# Mutations in a minibinder against protein D2-like isoform X2

The target is protein D2-like isoform X2 from Ptychodera flava.

Target sequence: MSMRLRVMLLPLAILTVSASNCNICKSPGNVEFKLDDSSVTCGDQMEAAPGQPIVKMHSADKDKEYTLVMSDPDVPRPAFLHWLRADIPGSSLRGGDAEIGGSDINEFFYTPPNPLNGSGPQRYEFRIYEEPSGGTPSYSESGRGGFDVDDFESDNNLGDPVGTFCFIVER

Starting binder sequence: MEKIKELLKYKKVFEIFIQSKDGKEIYLLIFAEEEEADEIQEKIEEKIKELKEKDPELKVYANRYPFKEYFSEKELEELEK

Every structure and binding effect described here is a computational prediction, not a measurement.

## Leu29Phe, Glu45Ala and Glu75Gln

For Leu29Phe, Glu45Ala and Glu75Gln, the model expects binding to fall sharply. In the starting binder, Leu29 rests on target Pro76, while Glu45 and Glu75 form salt bridges with target Arg171 and Arg77, respectively. Removing both charges may contribute, but the mutant cannot be placed reliably on the target.

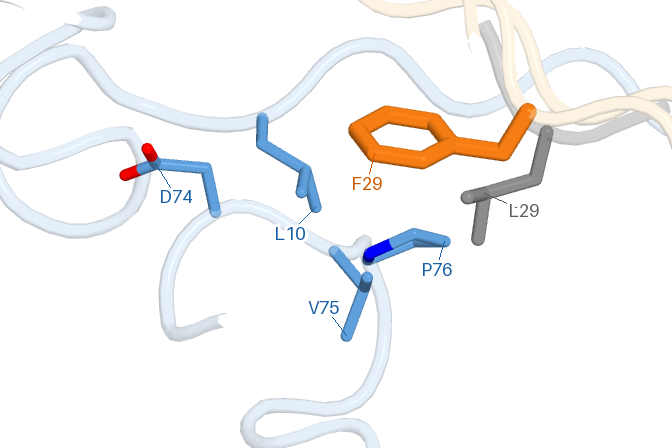
Leu29Phe is shown with the old side chain in gray, the new one in orange, and target Leu10, Val75 and Pro76 in blue. The close-ups each come from a single predicted structure, whose polar contacts are dashed; the text counts only contacts that most of the models share.

## Val60Phe

The predicted consequence of Val60Phe is preserved binding. Either residue hydrogen-bonds to target Gly120 through the backbone, which may explain the tolerance for a larger side chain. The starting design remains the parent sequence.

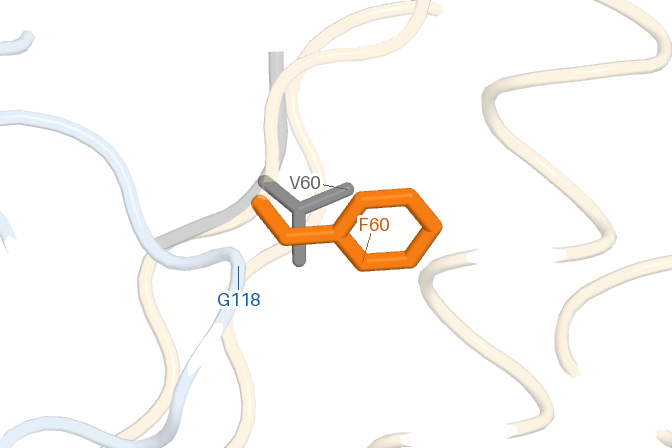
Val60Phe is shown with target Gly118.

## Tyr65Phe and Glu69Met

With Tyr65Phe and Glu69Met, predicted binding improves. The binder shifts, and Phe65 reaches target Val75 as well as Phe80. Met69 gives up a salt bridge to target Arg144 but keeps the backbone hydrogen bond and lies against target Phe80, Thr111 and Arg144. This patch seems to suit nonpolar side chains, though neither mutation is isolated. Both enter the parent sequence.

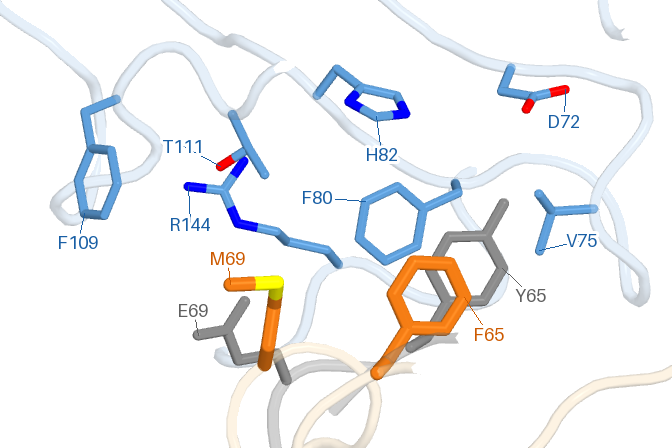
Glu69Met and Tyr65Phe are shown with target Val75, Phe80, Thr111 and Arg144.

## Glu15Gly and Ala62Gln

The Glu15Gly, Ala62Gln mutant is predicted to bind far less tightly than the parent sequence. In the parent, Glu15 touches target Leu5, and Ala62 pairs its backbone with target Leu116. Glycine may loosen its strand and glutamine may crowd the pairing, but the mutant's placement is too uncertain to tell.

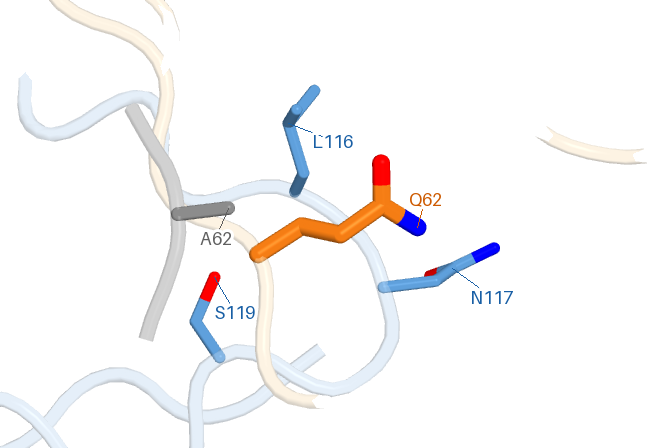
Ala62Gln is shown with target Leu116, Asn117 and Ser119.

## Ile18Leu and Phe65Tyr

For Ile18Leu and Phe65Tyr, binding is expected to fall. Leu18 exchanges target Leu10 for Val7, and the restored Tyr65 loses target Val75 while gaining contacts that include a hydrogen bond to target His82. The contacts do not clearly explain the decline.

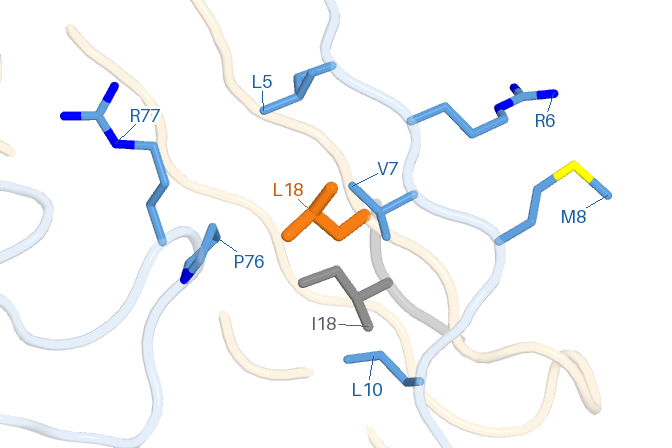
Ile18Leu is shown with target Val7, Leu10 and Pro76.

## Phe14Ile, Glu25Met and Asn63Tyr

Phe14Ile, Glu25Met and Asn63Tyr result in roughly preserved binding in the model. Tyr63 trades a hydrogen bond to target Gln122 for one to the target Asp74 backbone and meets target Val75 and Pro76. Ile14 loses target Arg4 and Arg6, and Met25 only grazes target Thr16. Gains and losses may cancel, and the mutations are not kept.

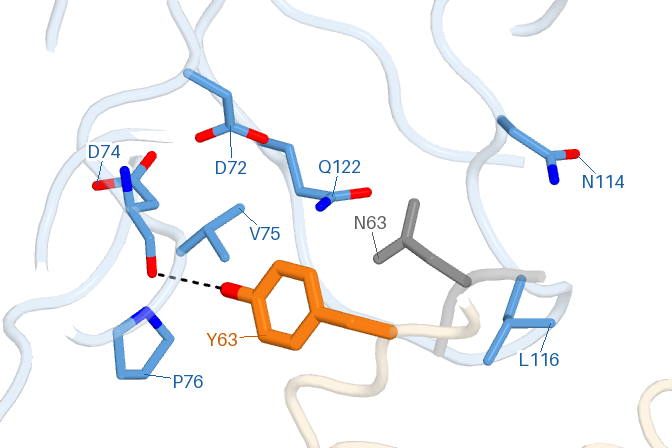
Asn63Tyr is shown with target Asp74, Val75, Pro76 and Gln122.

## Lys9Met, Tyr10Trp and Tyr61Lys

With Lys9Met, Tyr10Trp and Tyr61Lys, modelled binding improves. Whereas Tyr61 lies against target Gly120 and Pro121, Lys61 reaches target Pro76 and Gln122 and hydrogen-bonds to the Pro121 backbone. The binder shifts, bringing its Phe14 onto target Leu116 and its Glu15 and Phe17 onto target Pro76. Met9 and Trp10 make little or no contact, but all three mutations are carried forward.

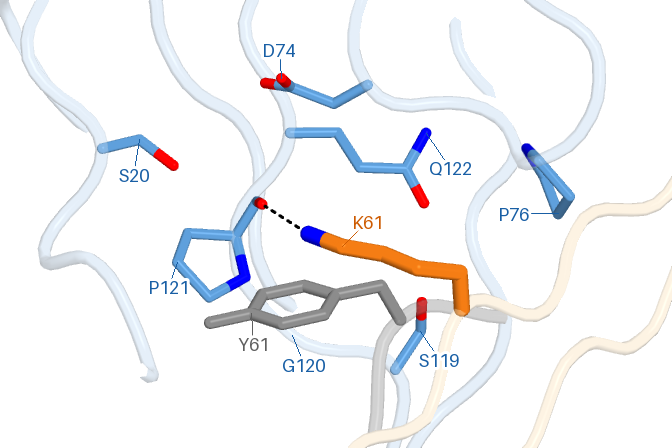
Tyr61Lys is shown with target Pro76, Pro121 and Gln122.

## Gly23Leu and Tyr70Arg

The Gly23Leu, Tyr70Arg mutant is predicted to bind less tightly than the parent sequence. Tyr70 leans on target Phe80, whereas neither new residue makes a lasting contact in the repositioned binder. Loss of that aromatic packing is a plausible cause.

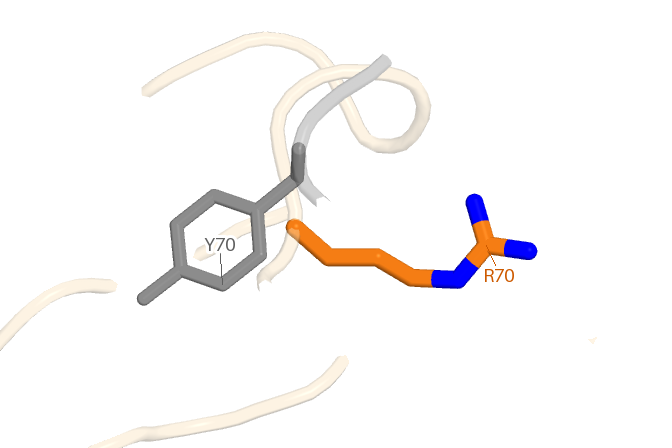
Tyr70Arg is shown with the old binder overlaid on the new pose and no target residue near enough to draw.

## Phe14Leu, Lys21Leu and Arg64Glu

For Phe14Leu, Lys21Leu and Arg64Glu, the model expects a large fall in binding. Leu14 leaves target Leu116, and Glu64 loses the backbone pairing with target Asn114. The binder moves, and a new contact between Leu21 and target Leu12 apparently cannot compensate.

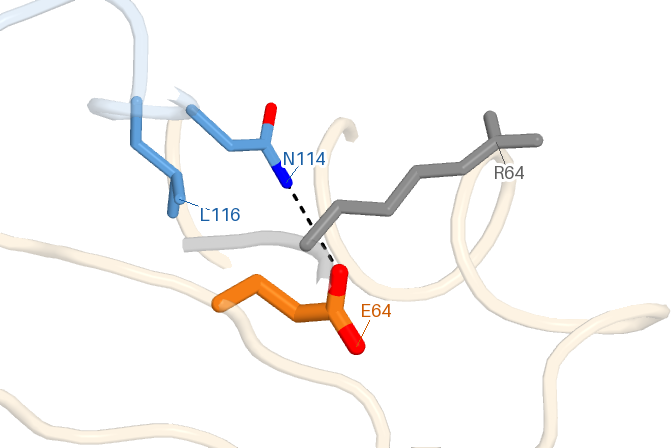
Arg64Glu is shown with target Asn114 and Leu116.

## Phe65Met and Phe71Tyr

The computed consequence of Phe65Met and Phe71Tyr is weakened binding. Met65 still touches target Phe80, and binder position 71 stays peripheral. A ring may fit position 65 better, but the contacts leave the cause open.

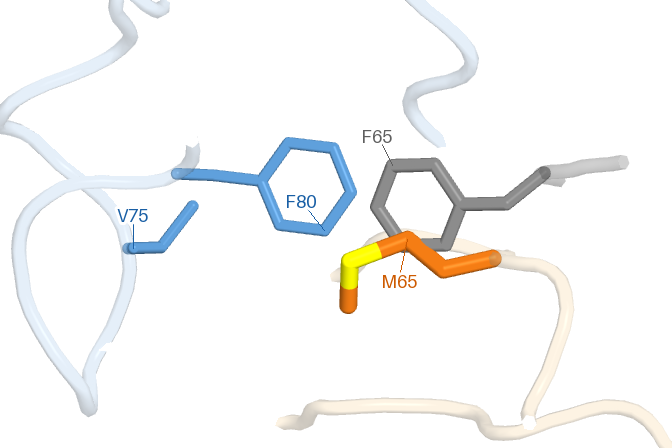
Phe65Met is shown with target Val75 and Phe80.

## Ile30Trp

With Ile30Trp, predicted binding is essentially unaffected. Ile30 only brushes target Met3, while the larger tryptophan settles against target Leu5. The added contact brings no evident benefit, and the parent sequence stands.

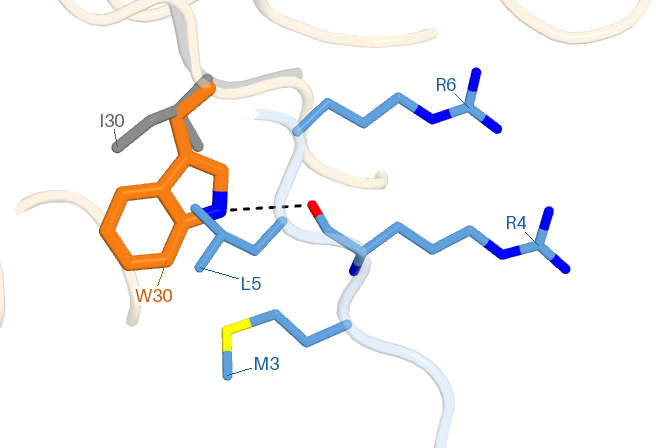
Ile30Trp is shown with target Met3 and Leu5, with the old binder overlaid on the new pose.

## Lys24Leu, Tyr27Trp and Arg64Tyr

The Lys24Leu, Tyr27Trp, Arg64Tyr mutant is modelled as binding less tightly than the parent sequence. Trp27 adds target Leu10 and Arg77 to its Pro76 contact, and Leu24 stays off the interface. Tyr64 reaches target Leu116 while binder Ile44 loses it, so new packing may come at the expense of old.

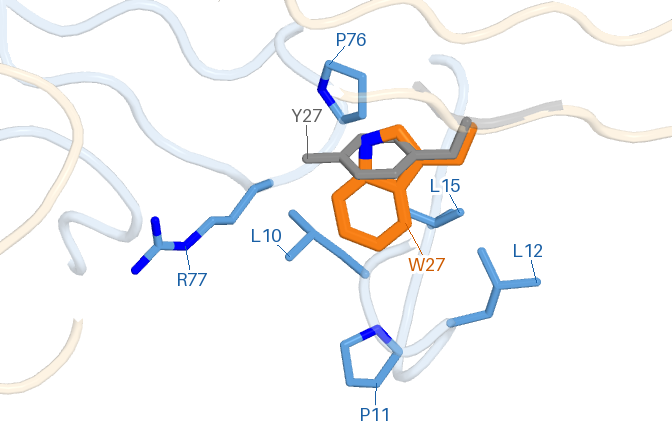
Tyr27Trp is shown with target Leu10, Pro76 and Arg77, with the old binder overlaid on the new pose.

## Glu15Trp, Gly23Ile and Leu28Val

For Glu15Trp, Gly23Ile and Leu28Val, binding is expected to fall. Trp15 adds target Val75, Ile23 makes no stable contact, and the shorter Val28 loses target Leu5. Binder Arg64 also loses its backbone pairing with target Asn114, and these losses may outweigh the added packing.

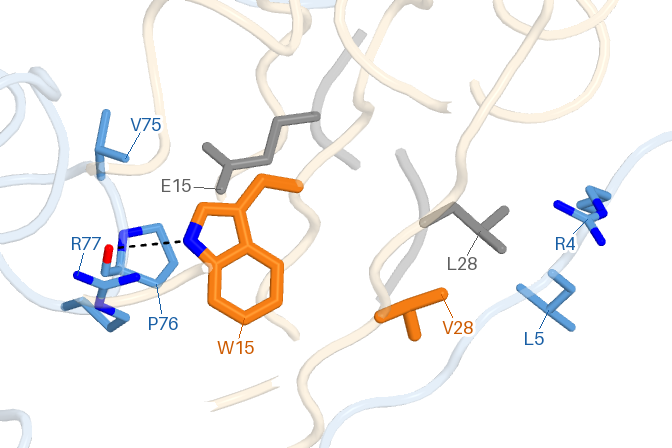
Glu15Trp and Leu28Val are shown with target Leu5, Val75 and Pro76.

## Glu15Ile, Gly23Met and Lys52Asn

The predicted consequence of Glu15Ile, Gly23Met and Lys52Asn is greatly weakened binding. Asn52 retains the hydrogen bond to target Gly118 and Met23 remains off the interface, but Ile15 loses target Pro76. The binder shifts, separating its Phe14 from target Leu116 and breaking its backbone bond to target Asn114, which may account for the drop.

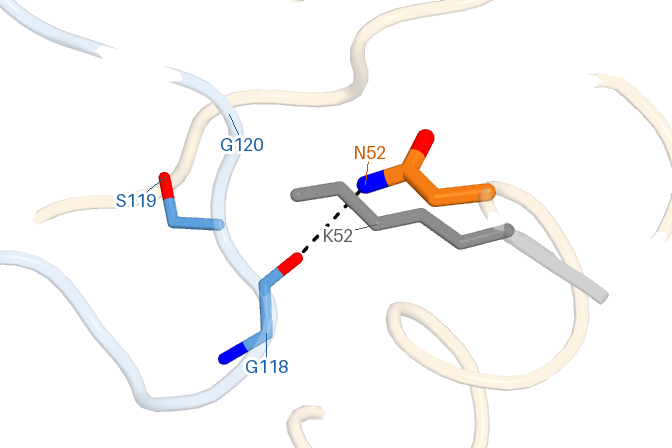
Lys52Asn is shown with target Gly118, Ser119 and Gly120, with the old binder overlaid on the new pose.

## Lys61Leu

With Lys61Leu, computed binding suffers. Leucine still touches target Gln122 but loses target Pro76, and its side chain cannot hydrogen-bond to the target Pro121 backbone. The binder shifts, and its Phe14, Glu15 and Phe17 lose contacts with target Leu116 or Pro76. This single mutation suggests that lysine helps set the binder's orientation.

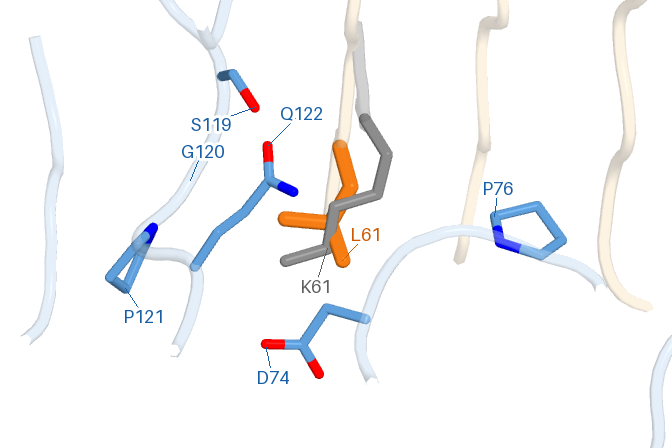
Lys61Leu is shown with target Asp74, Pro76, Pro121 and Gln122.

## Trp10Tyr

The Trp10Tyr mutant is predicted to bind more tightly than the parent sequence. Trp10 only skims target Met1, whereas the restored tyrosine lies against target Arg6, where the smaller ring may fit better. Binder Leu28 and Ile40 also gain target Leu9 and Leu5, respectively. The reversion is kept, and it suggests that tryptophan did not drive the earlier gain.

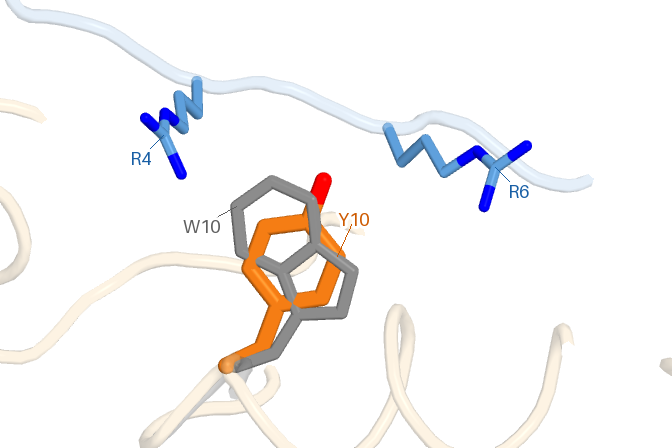
Trp10Tyr is shown with target Arg4 and Arg6, with the old binder overlaid on the new pose.

## Glu75Ser

For Glu75Ser, the model expects binding to fall steeply. The short, neutral serine loses the salt bridge to target Arg77, and the bridge from binder Lys68 to target Glu107 also disappears. Together with the earlier mutant containing Glu75Gln, this points to a need for negative charge at binder position 75.

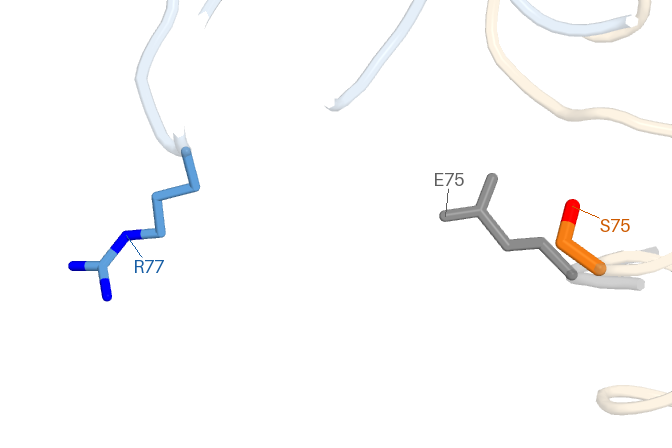
Glu75Ser is shown with target Arg77.

## Lys9Met, Tyr61Lys, Tyr65Phe and Glu69Met combined

The best design carries these four mutations. It is predicted to bind far better than the starting binder, with a confidently modelled interface.

Final sequence: MEKIKELLMYKKVFEIFIQSKDGKEIYLLIFAEEEEADEIQEKIEEKIKELKEKDPELKVKANRFPFKMYFSEKELEELEK

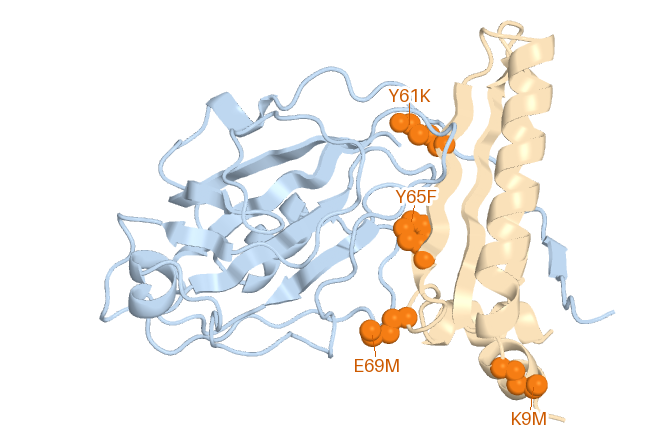
The final complex is shown with the target in pale blue, the binder in pale orange and side chains that differ from the start as orange spheres.

## What the target wants from a binder

The predictions favor a binder that pairs its backbone with two target segments: binder positions 29 and 31 with target Met8 and Arg6, and positions 60, 62 and 64 with target Gly120, Leu116 and Asn114.

Single mutations support an acidic residue at binder position 75 facing target Arg77, a long hydrogen-bond donor such as lysine at 61 reaching target Pro121, and tyrosine over tryptophan at 10 beside target Arg6. Combined mutations suggest, less firmly, aromatic Phe65 and Tyr70 against target Phe80, nonpolar Met69 near target Phe109 and Arg144, and Phe14 and a small Ala62 against target Leu116.

The predictions disfavor neutralizing binder Glu75 or placing leucine at 61, and extra bulk at 30 or 60 brings no gain. Every mutant replacing binder Glu15, Gly23 or Arg64 has weaker predicted binding, although none of those changes is tested alone.